Engineer: What is the target?

Analyst: An EVE domain-containing protein from Pseudonocardia, possibly just one domain of it. The binder is a nanobody.

Engineer: Here are the sequences, each numbered consecutively, without antibody conventions.

Target: MTSGRWVWTSRPGAEAELGIGERSWCCSPATRAGDVGVVYRSRERKDVSHLVAVRSDADLTGDRPACLVRVVARFPEPLPLARMRADPVLQLWPALRACFVQRCSPVPDAVWARLCELLPIDALDDE

Starting nanobody: EVQLVESGGGLVQAGGSLRLSCVASGITVSNRITAWYRQPPGNERDWVATISSRGTEYADSVKGRFTVSRDNAKNTLYLQMNSLEPEDTATYYCWDLRYAIWGQGTLVTVSS

Predicted complex (target, then binder):
């Protein structure tokens, strides 16, 4: 079985939400426990910076869907928007083409695979 | 290609113990963020425990009773479950963060 893959857009001034730990974030109503994701930091940073794991299904009982998200790690070298726009796979990412305006957007399989090549997912686990 | 296969589930009395196994193929379990999730009958999936190079982490409901570990030589993830309660009844899934995959699960039923 495969899990969903998501990108969250973080606005300037939201640094406290990006510390290692678990928090409730607005999400897609399709989000399920065991989904994975990355964080795009908008405006001043303009990069993919953090790795996250989803710890609950989307709770649809409030005004907006929300789930528990574990910020697992910060990438040592965040991936800048300029590099993503130059990449033949990532330039086709619908969320990127929409300028990451949605708070939570899907990451297609080919995009996820390319992100894993460009970001050191494995290097986040020290020996 | 990449697969996780859980085993070791079964019927056990409250207070008993079980050890679940998850054999990985197509990936190695060493130096990865891997975890156990469970799905109680008729309910959503719950996170249980995570193991990575930085250590282990447990949901409050299982702390002190469950232990996650791995054997890199056998490419296998384990969940040792002690002091089982009926509320632990669920299908248990092994999970890998990078590939966003899990296995087909193994059913644990705890009777009172």
């Amino acid at each position: 079985m495969t899990s969903g893959r998501w990108v969250w857009t973080s606005r300037p001034g939201a640094e406290a939400e990006l510390g290692i730990g678990e928090r409730s974030w607005c999400c897609s109503p399709a989000t399920r426990a065991g989904d994975v994701g990355v964080v795009y930091r908008s405006r001043e940073r303009k990069d993919v910076s953090h790795l996250v794991a989803v710890r609950s299904d989307a709770d649809l009982t409030g005004d907006r869907p929300a789930c528990l998200v574990r910020v697992v790690a910060r990438f040592p070298e965040p991936l800048p928007l300029a590099r993503m726009r130059a990449d033949p796979v990532l330039q086709l990412w619908p969320a990127l083409r929409a300028c990451f305006v949605q708070r939570c957007s899907p990451v297609p399989d080919a995009v996820w695979a390319r992100l894993c090549e460009l970001l050191p997912i494995d290097a986040l686990d020290d020996e | 290609e990449v697969q996780l296969v859980e085993s070791g589930g079964g019927l056990v009395q409250a207070g008993g113990s079980l050890r679940l196994s998850c054999v990985a193929s197509g990936i190695t379990v060493s130096n990865r963020i891997t975890a156990w999730y469970r799905q109680p009958p008729g309910n959503e999936r719950d996170w249980v425990a995570t193991i990575s190079s930085r250590g282990t982490e447990y949901a409050d409901s299982v702390k002190g009773r469950f232990t996650v570990s791995r054997d890199n030589a056998k490419n296998t993830l384990y969940l040792q479950m002690n002091s089982l309660e009926p509320e632990d009844t669920a299908t248990y899934y092994c999970w890998d963060l990078r590939y966003a995959i899990w296995g087909q699960g193994t059913l644990v039923t705890v009777s009172s």

Where is the site?

Analyst: It spans the target's N-terminus, a hydrophobic strand surface around Val36, Leu51 and Ala53, the basic Arg55 and Arg70, and the acidic C-terminal tail. All structures and binding changes here are computed, reflecting how a prediction rates each interface, and none is measured.

Engineer: What does methionine in place of Leu97, in CDR3, do?

Analyst: That mutant is expected to be a stronger binder, and becomes the parent. Leucine rests against the target's Val36 and Leu51; methionine keeps those and reaches Val52 and Ala53. Its longer, flexible chain probably follows this hydrophobic surface more closely.

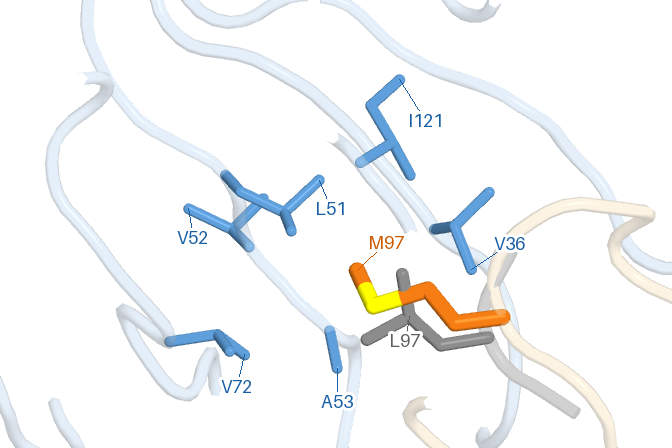
Methionine in place of Leu97 near target Val36, Leu51, Val52 and Ala53, with the old side chain gray, the new orange and target residues blue. Each close-up shows one of several predicted models, with close polar atoms joined by dashes; a bond that most other predictions lack is treated as absent in the text.

Engineer: And proline in place of Arg54, with leucine in place of Ala100?

Analyst: A much weaker binder is expected, with no reliable placement on the target. In CDR2, Arg54 hydrogen-bonds to the backbone of target Val72 and forms a salt bridge with Asp126; proline can do neither. In CDR3, Ala100 pairs backbones with target Ser3 beside Arg5 and Val36, where leucine may be too bulky. Either edit could be responsible.

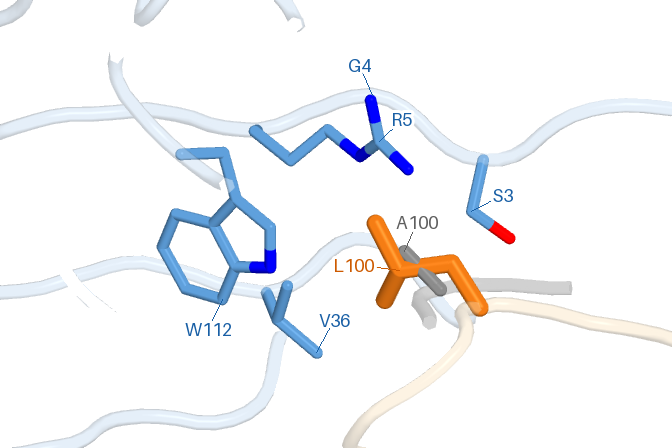
Leucine in place of Ala100, with target Ser3, Arg5 and Val36.

Engineer: How about tryptophan in place of Arg98?

Analyst: It is expected to be a far weaker binder. This CDR3 arginine forms a salt bridge with target Asp122 and hydrogen-bonds to the backbone of Cys116, while its own backbone bonds to Trp112. Tryptophan has neither the charge nor the slender shape, which may explain why the binder's position becomes uncertain.

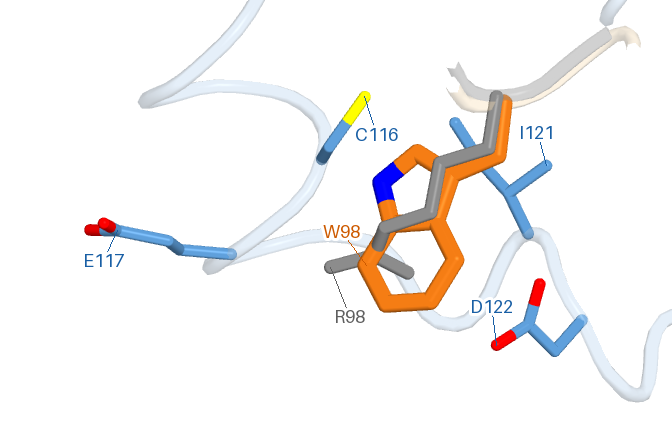
Tryptophan in place of Arg98, with target Cys116, Ile121 and Asp122.

Engineer: What about leucine in place of Glu57, in CDR2?

Analyst: Expect a much weaker binder, with no dependable docking. Glu57 forms salt bridges with the target's Arg55 and Arg70. Leucine presumably leaves that positive patch without a partner.

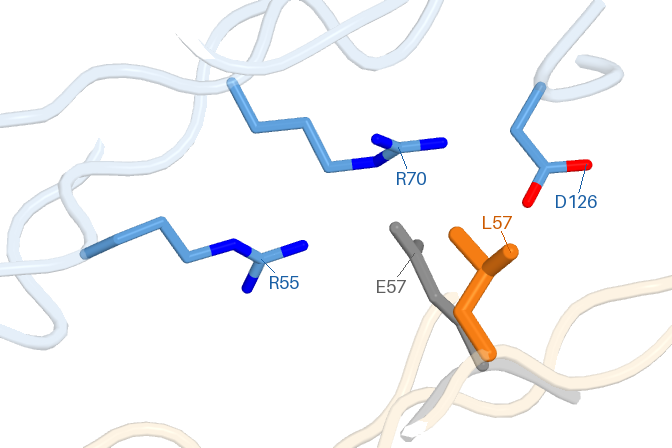
Leucine in place of Glu57, with target Arg55 and Arg70.

Engineer: Suppose we take tyrosine in place of Trp95.

Analyst: The mutant is expected to be a far weaker binder. Trp95, in CDR3, lies against target Gly34 and Val36 and hydrogen-bonds to the Gly34 backbone. With tyrosine, no convincing complex emerges. Being aromatic seems insufficient, since its ring is smaller and its hydrogen-bond donor sits elsewhere.

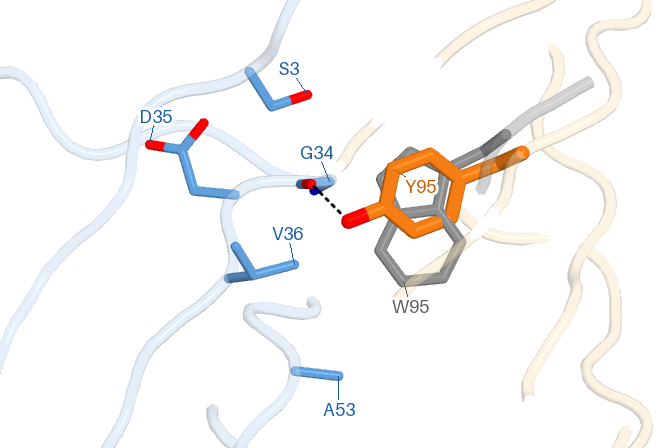
Tyrosine in place of Trp95, with target Gly34, Val36 and Ala53.

Engineer: And tyrosine in place of Arg98?

Analyst: This too is expected to be a much weaker binder, and its placement is unresolved. Tyrosine can donate a hydrogen bond, but cannot replace arginine's salt bridge to target Asp122. As with tryptophan, a neutral ring seems a poor match here.

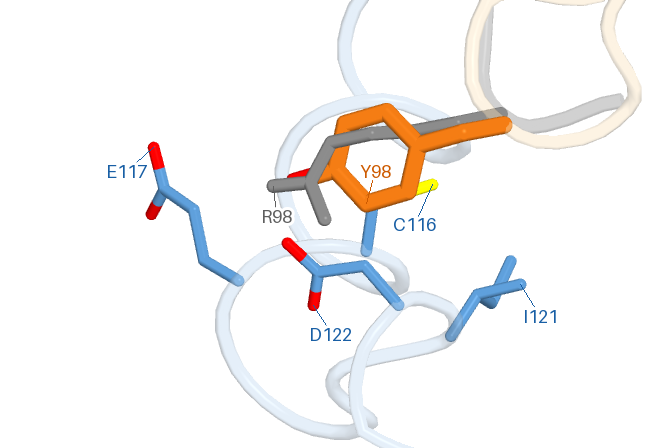
Tyrosine in place of Arg98, with target Cys116, Ile121 and Asp122.

Engineer: What happens with glycine in place of Ser30 and arginine in place of Tyr99?

Analyst: Together they give what is expected to be a stronger binder, so both carry forward. Position 30, in CDR1, makes no consistent target contact before or after. The Tyr99 backbone hydrogen-bonds to target Arg5, which Arg99 only grazes. Binder Arg54 also stops resting against target Asp126, and binder Ala100 against target Val36. These contacts don't explain the gain, and neither edit can be credited alone.

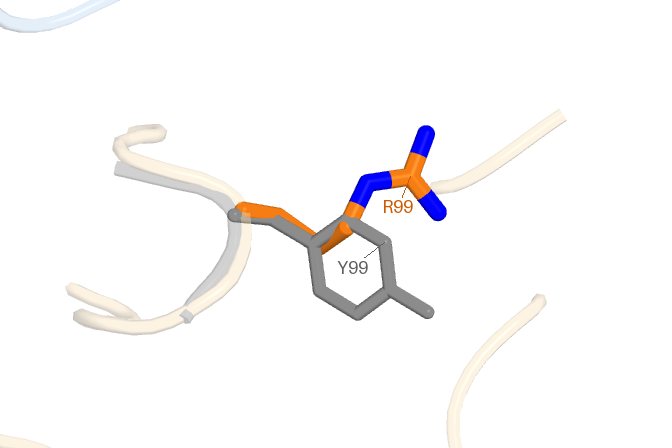
Arginine in place of Tyr99, with no target residue near enough to draw.

Engineer: Next, serine in place of Trp95, with tyrosine in place of Met97?

Analyst: The pair is expected to make a far weaker binder. Serine gives up tryptophan's contacts with target Gly34 and Val36. Tyr97 keeps target Val36 and Ala53 but trades Leu51 for Val72. New contacts elsewhere, including binder Arg32 against target Asp125, evidently don't compensate. Losing the indole ring is a plausible cause, though the edits aren't separated.

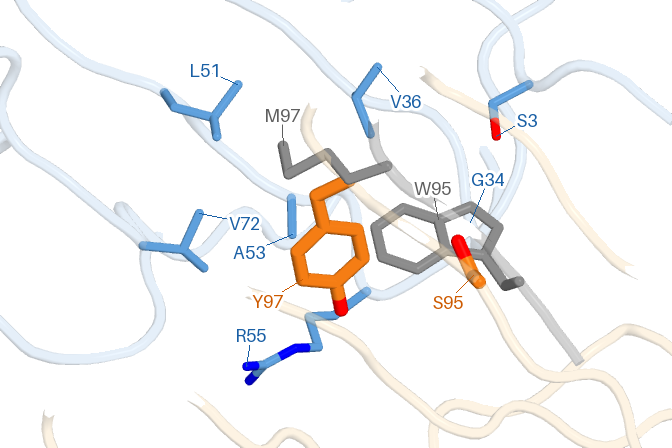
Serine in place of Trp95 and tyrosine in place of Met97, with target Gly34, Val36, Leu51, Ala53 and Val72.

Engineer: What does aspartate in place of Glu57 give?

Analyst: A much weaker binder is expected, despite the conserved charge. Aspartate keeps the salt bridge to target Arg70 but loses Arg55, although binder Arg54 regains contact with target Asp126. Taken with leucine, this suggests the position needs both negative charge and glutamate's reach.

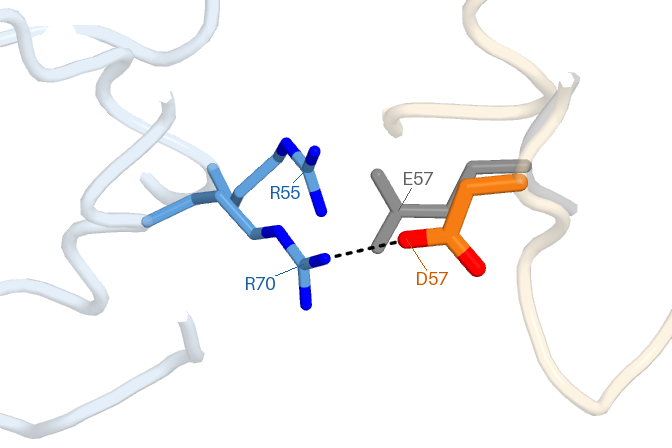
Aspartate in place of Glu57, with target Arg55 and Arg70.

Engineer: And phenylalanine in place of Ile33, in CDR1?

Analyst: That is expected to be a far weaker binder, lacking any well-defined binding mode. Ile33 only brushes the target's Leu51, Val72, Ile121 and Asp122. Light contact need not mean spare room, and a rigid ring may crowd these neighbours.

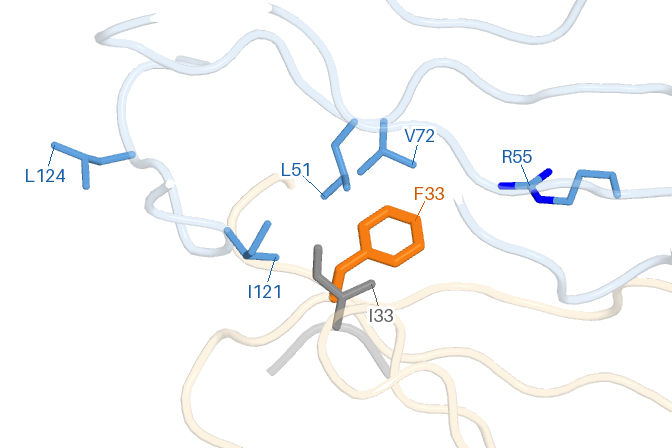
Phenylalanine in place of Ile33, with target Leu51, Val72 and Ile121.

Engineer: How does leucine in place of Met97 fare, alongside valine in place of Ala100?

Analyst: The expectation is a much weaker binder that cannot be placed with confidence. Leucine undoes the earlier edit against target Val36, Leu51 and Ala53. Valine adds branching where Ala100 pairs backbones with target Ser3. The starting design docks with Leu97, so suspicion falls on valine, but it isn't tested alone.

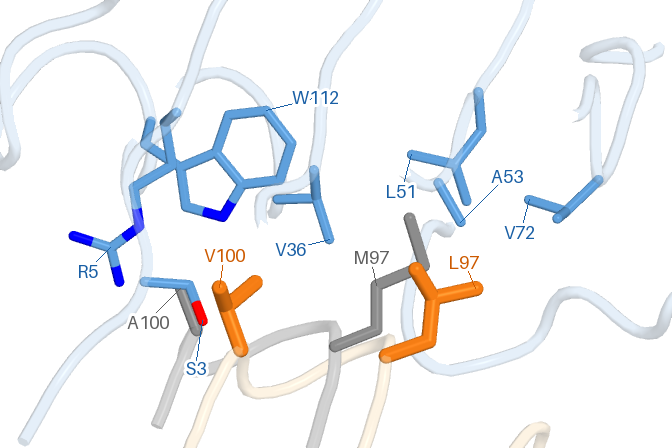
Leucine in place of Met97 and valine in place of Ala100, with target Ser3, Arg5, Val36, Leu51 and Ala53.

Engineer: What about aspartate in place of Ser52, in CDR2?

Analyst: This mutant is expected to be a stronger binder and takes over as the parent. Serine has no lasting target contact, and aspartate only skims target Leu124. Elsewhere, binder Ile33 settles against target Leu124, binder Met97 reaches target Ile121, and framework Glu44 hydrogen-bonds to the backbone of target Asp57. The benefit may be indirect, through how the binder sits.

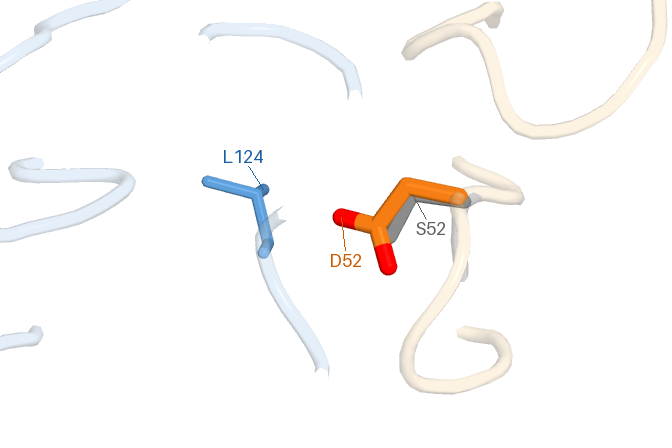
Aspartate in place of Ser52, with target Leu124.

Engineer: And asparagine in place of Trp95?

Analyst: It is expected to be a far weaker binder, with no trustworthy fit. Asparagine could in principle supply the hydrogen bond to target Gly34, but offers little surface to cover Gly34 and Val36. Like tyrosine and serine, it points to a need for the whole indole.

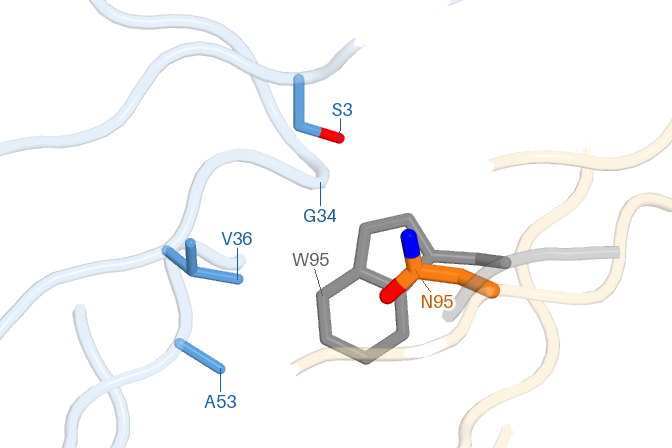
Asparagine in place of Trp95, with target Gly34, Val36 and Ala53.

Engineer: What comes of asparagine in place of Asp52?

Analyst: A weaker binder is expected. The light touch on target Leu124 disappears, as do the hydrogen bonds from binder Glu44 to target Asp57 and binder Arg54 to target Val72. Binder Met97 swaps target Ile121 for Val52. Asparagine is similar in shape but neutral, like serine, so the charge probably matters, although Asp52 shows no salt bridge to the target.

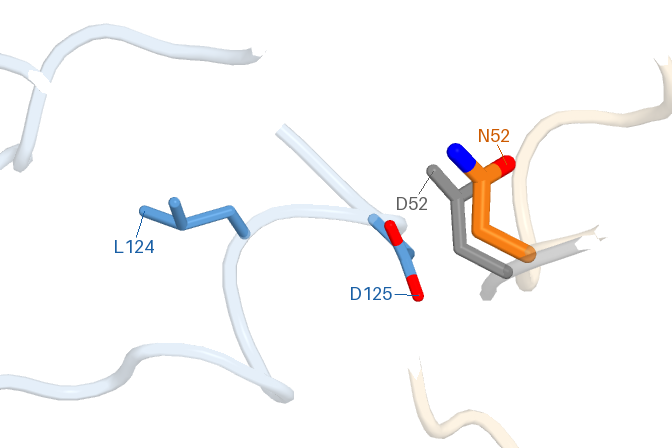
Asparagine in place of Asp52, with target Leu124 and Asp125.

Engineer: And threonine in place of Ile101, in CDR3?

Analyst: The edit is expected to yield a weaker binder. Isoleucine lightly meets target Met1, Thr2 and Ser3; threonine misses Thr2. Farther away, binder Glu44 loses its bond to target Asp57, binder Arg54 leaves target Asp125, and binder Met97 leaves target Ile121. The larger, nonpolar side chain may help hold the loop in position.

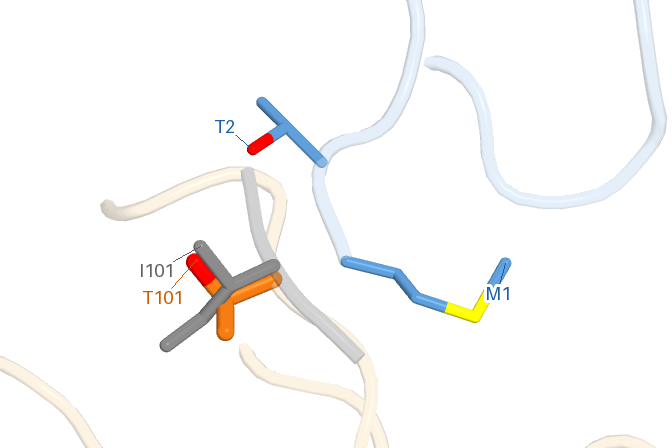
Threonine in place of Ile101, with target Met1 and Thr2.

Engineer: What about glutamine in place of Arg98, with glutamate in place of Ala100?

Analyst: This combination is expected to be a much weaker binder, and its docking is uncertain. Glutamine is polar but cannot form arginine's salt bridge with target Asp122. Glutamate might attract target Arg5, yet adds bulk beside the backbone pairing with Ser3. Their effects can't be separated.

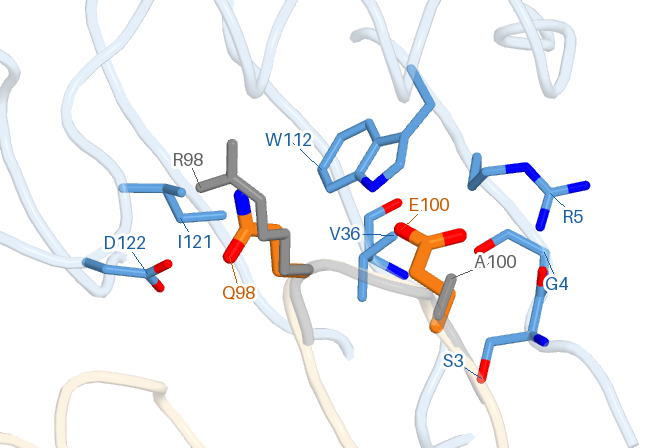
Glutamine in place of Arg98 and glutamate in place of Ala100, laid onto the parent's pose, with target Ser3, Arg5 and Asp122.

Engineer: Which design comes out best?

Analyst: The parent carrying Gly30, Asp52, Met97 and Arg99. Its interface is confidently predicted, and it is expected to be a far stronger binder than the start.

Its sequence is: EVQLVESGGGLVQAGGSLRLSCVASGITVGNRITAWYRQPPGNERDWVATIDSRGTEYADSVKGRFTVSRDNAKNTLYLQMNSLEPEDTATYYCWDMRRAIWGQGTLVTVSS

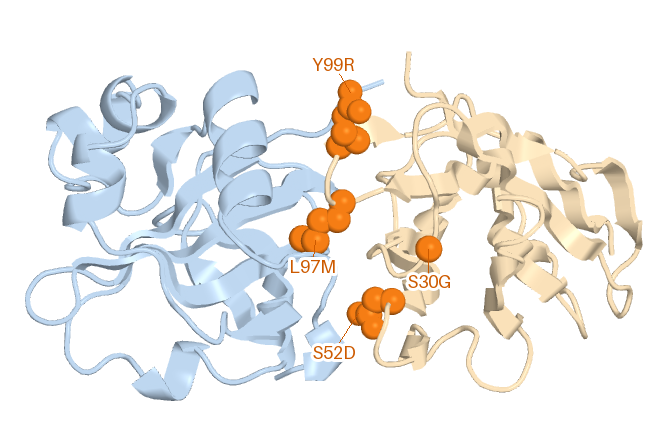
The final complex, with the target pale blue, the binder pale orange and side chains that differ from the start as orange spheres.

Engineer: So what does this target want from a binder?

Analyst: The predictions favor a CDR3 with Trp95 covering target Gly34 and Val36, flexible Met97 along the hydrophobic strands, and positive Arg98 facing target Asp122. In CDR2 they favor Glu57, long enough to bridge target Arg55 and Arg70, and a negative charge at binder position 52. The binder's Ile33 and Ile101 are preferred to phenylalanine and threonine, respectively. Framework Tyr37, Trp47, Tyr93 and Trp102 also contact the target, but go untested.

They argue against smaller side chains at binder position 95, neutral ones at 98, and a shortened or uncharged one at 57. Enlarging the binder's Ala100 or putting proline at 54 also looks risky, though that evidence comes only from paired edits.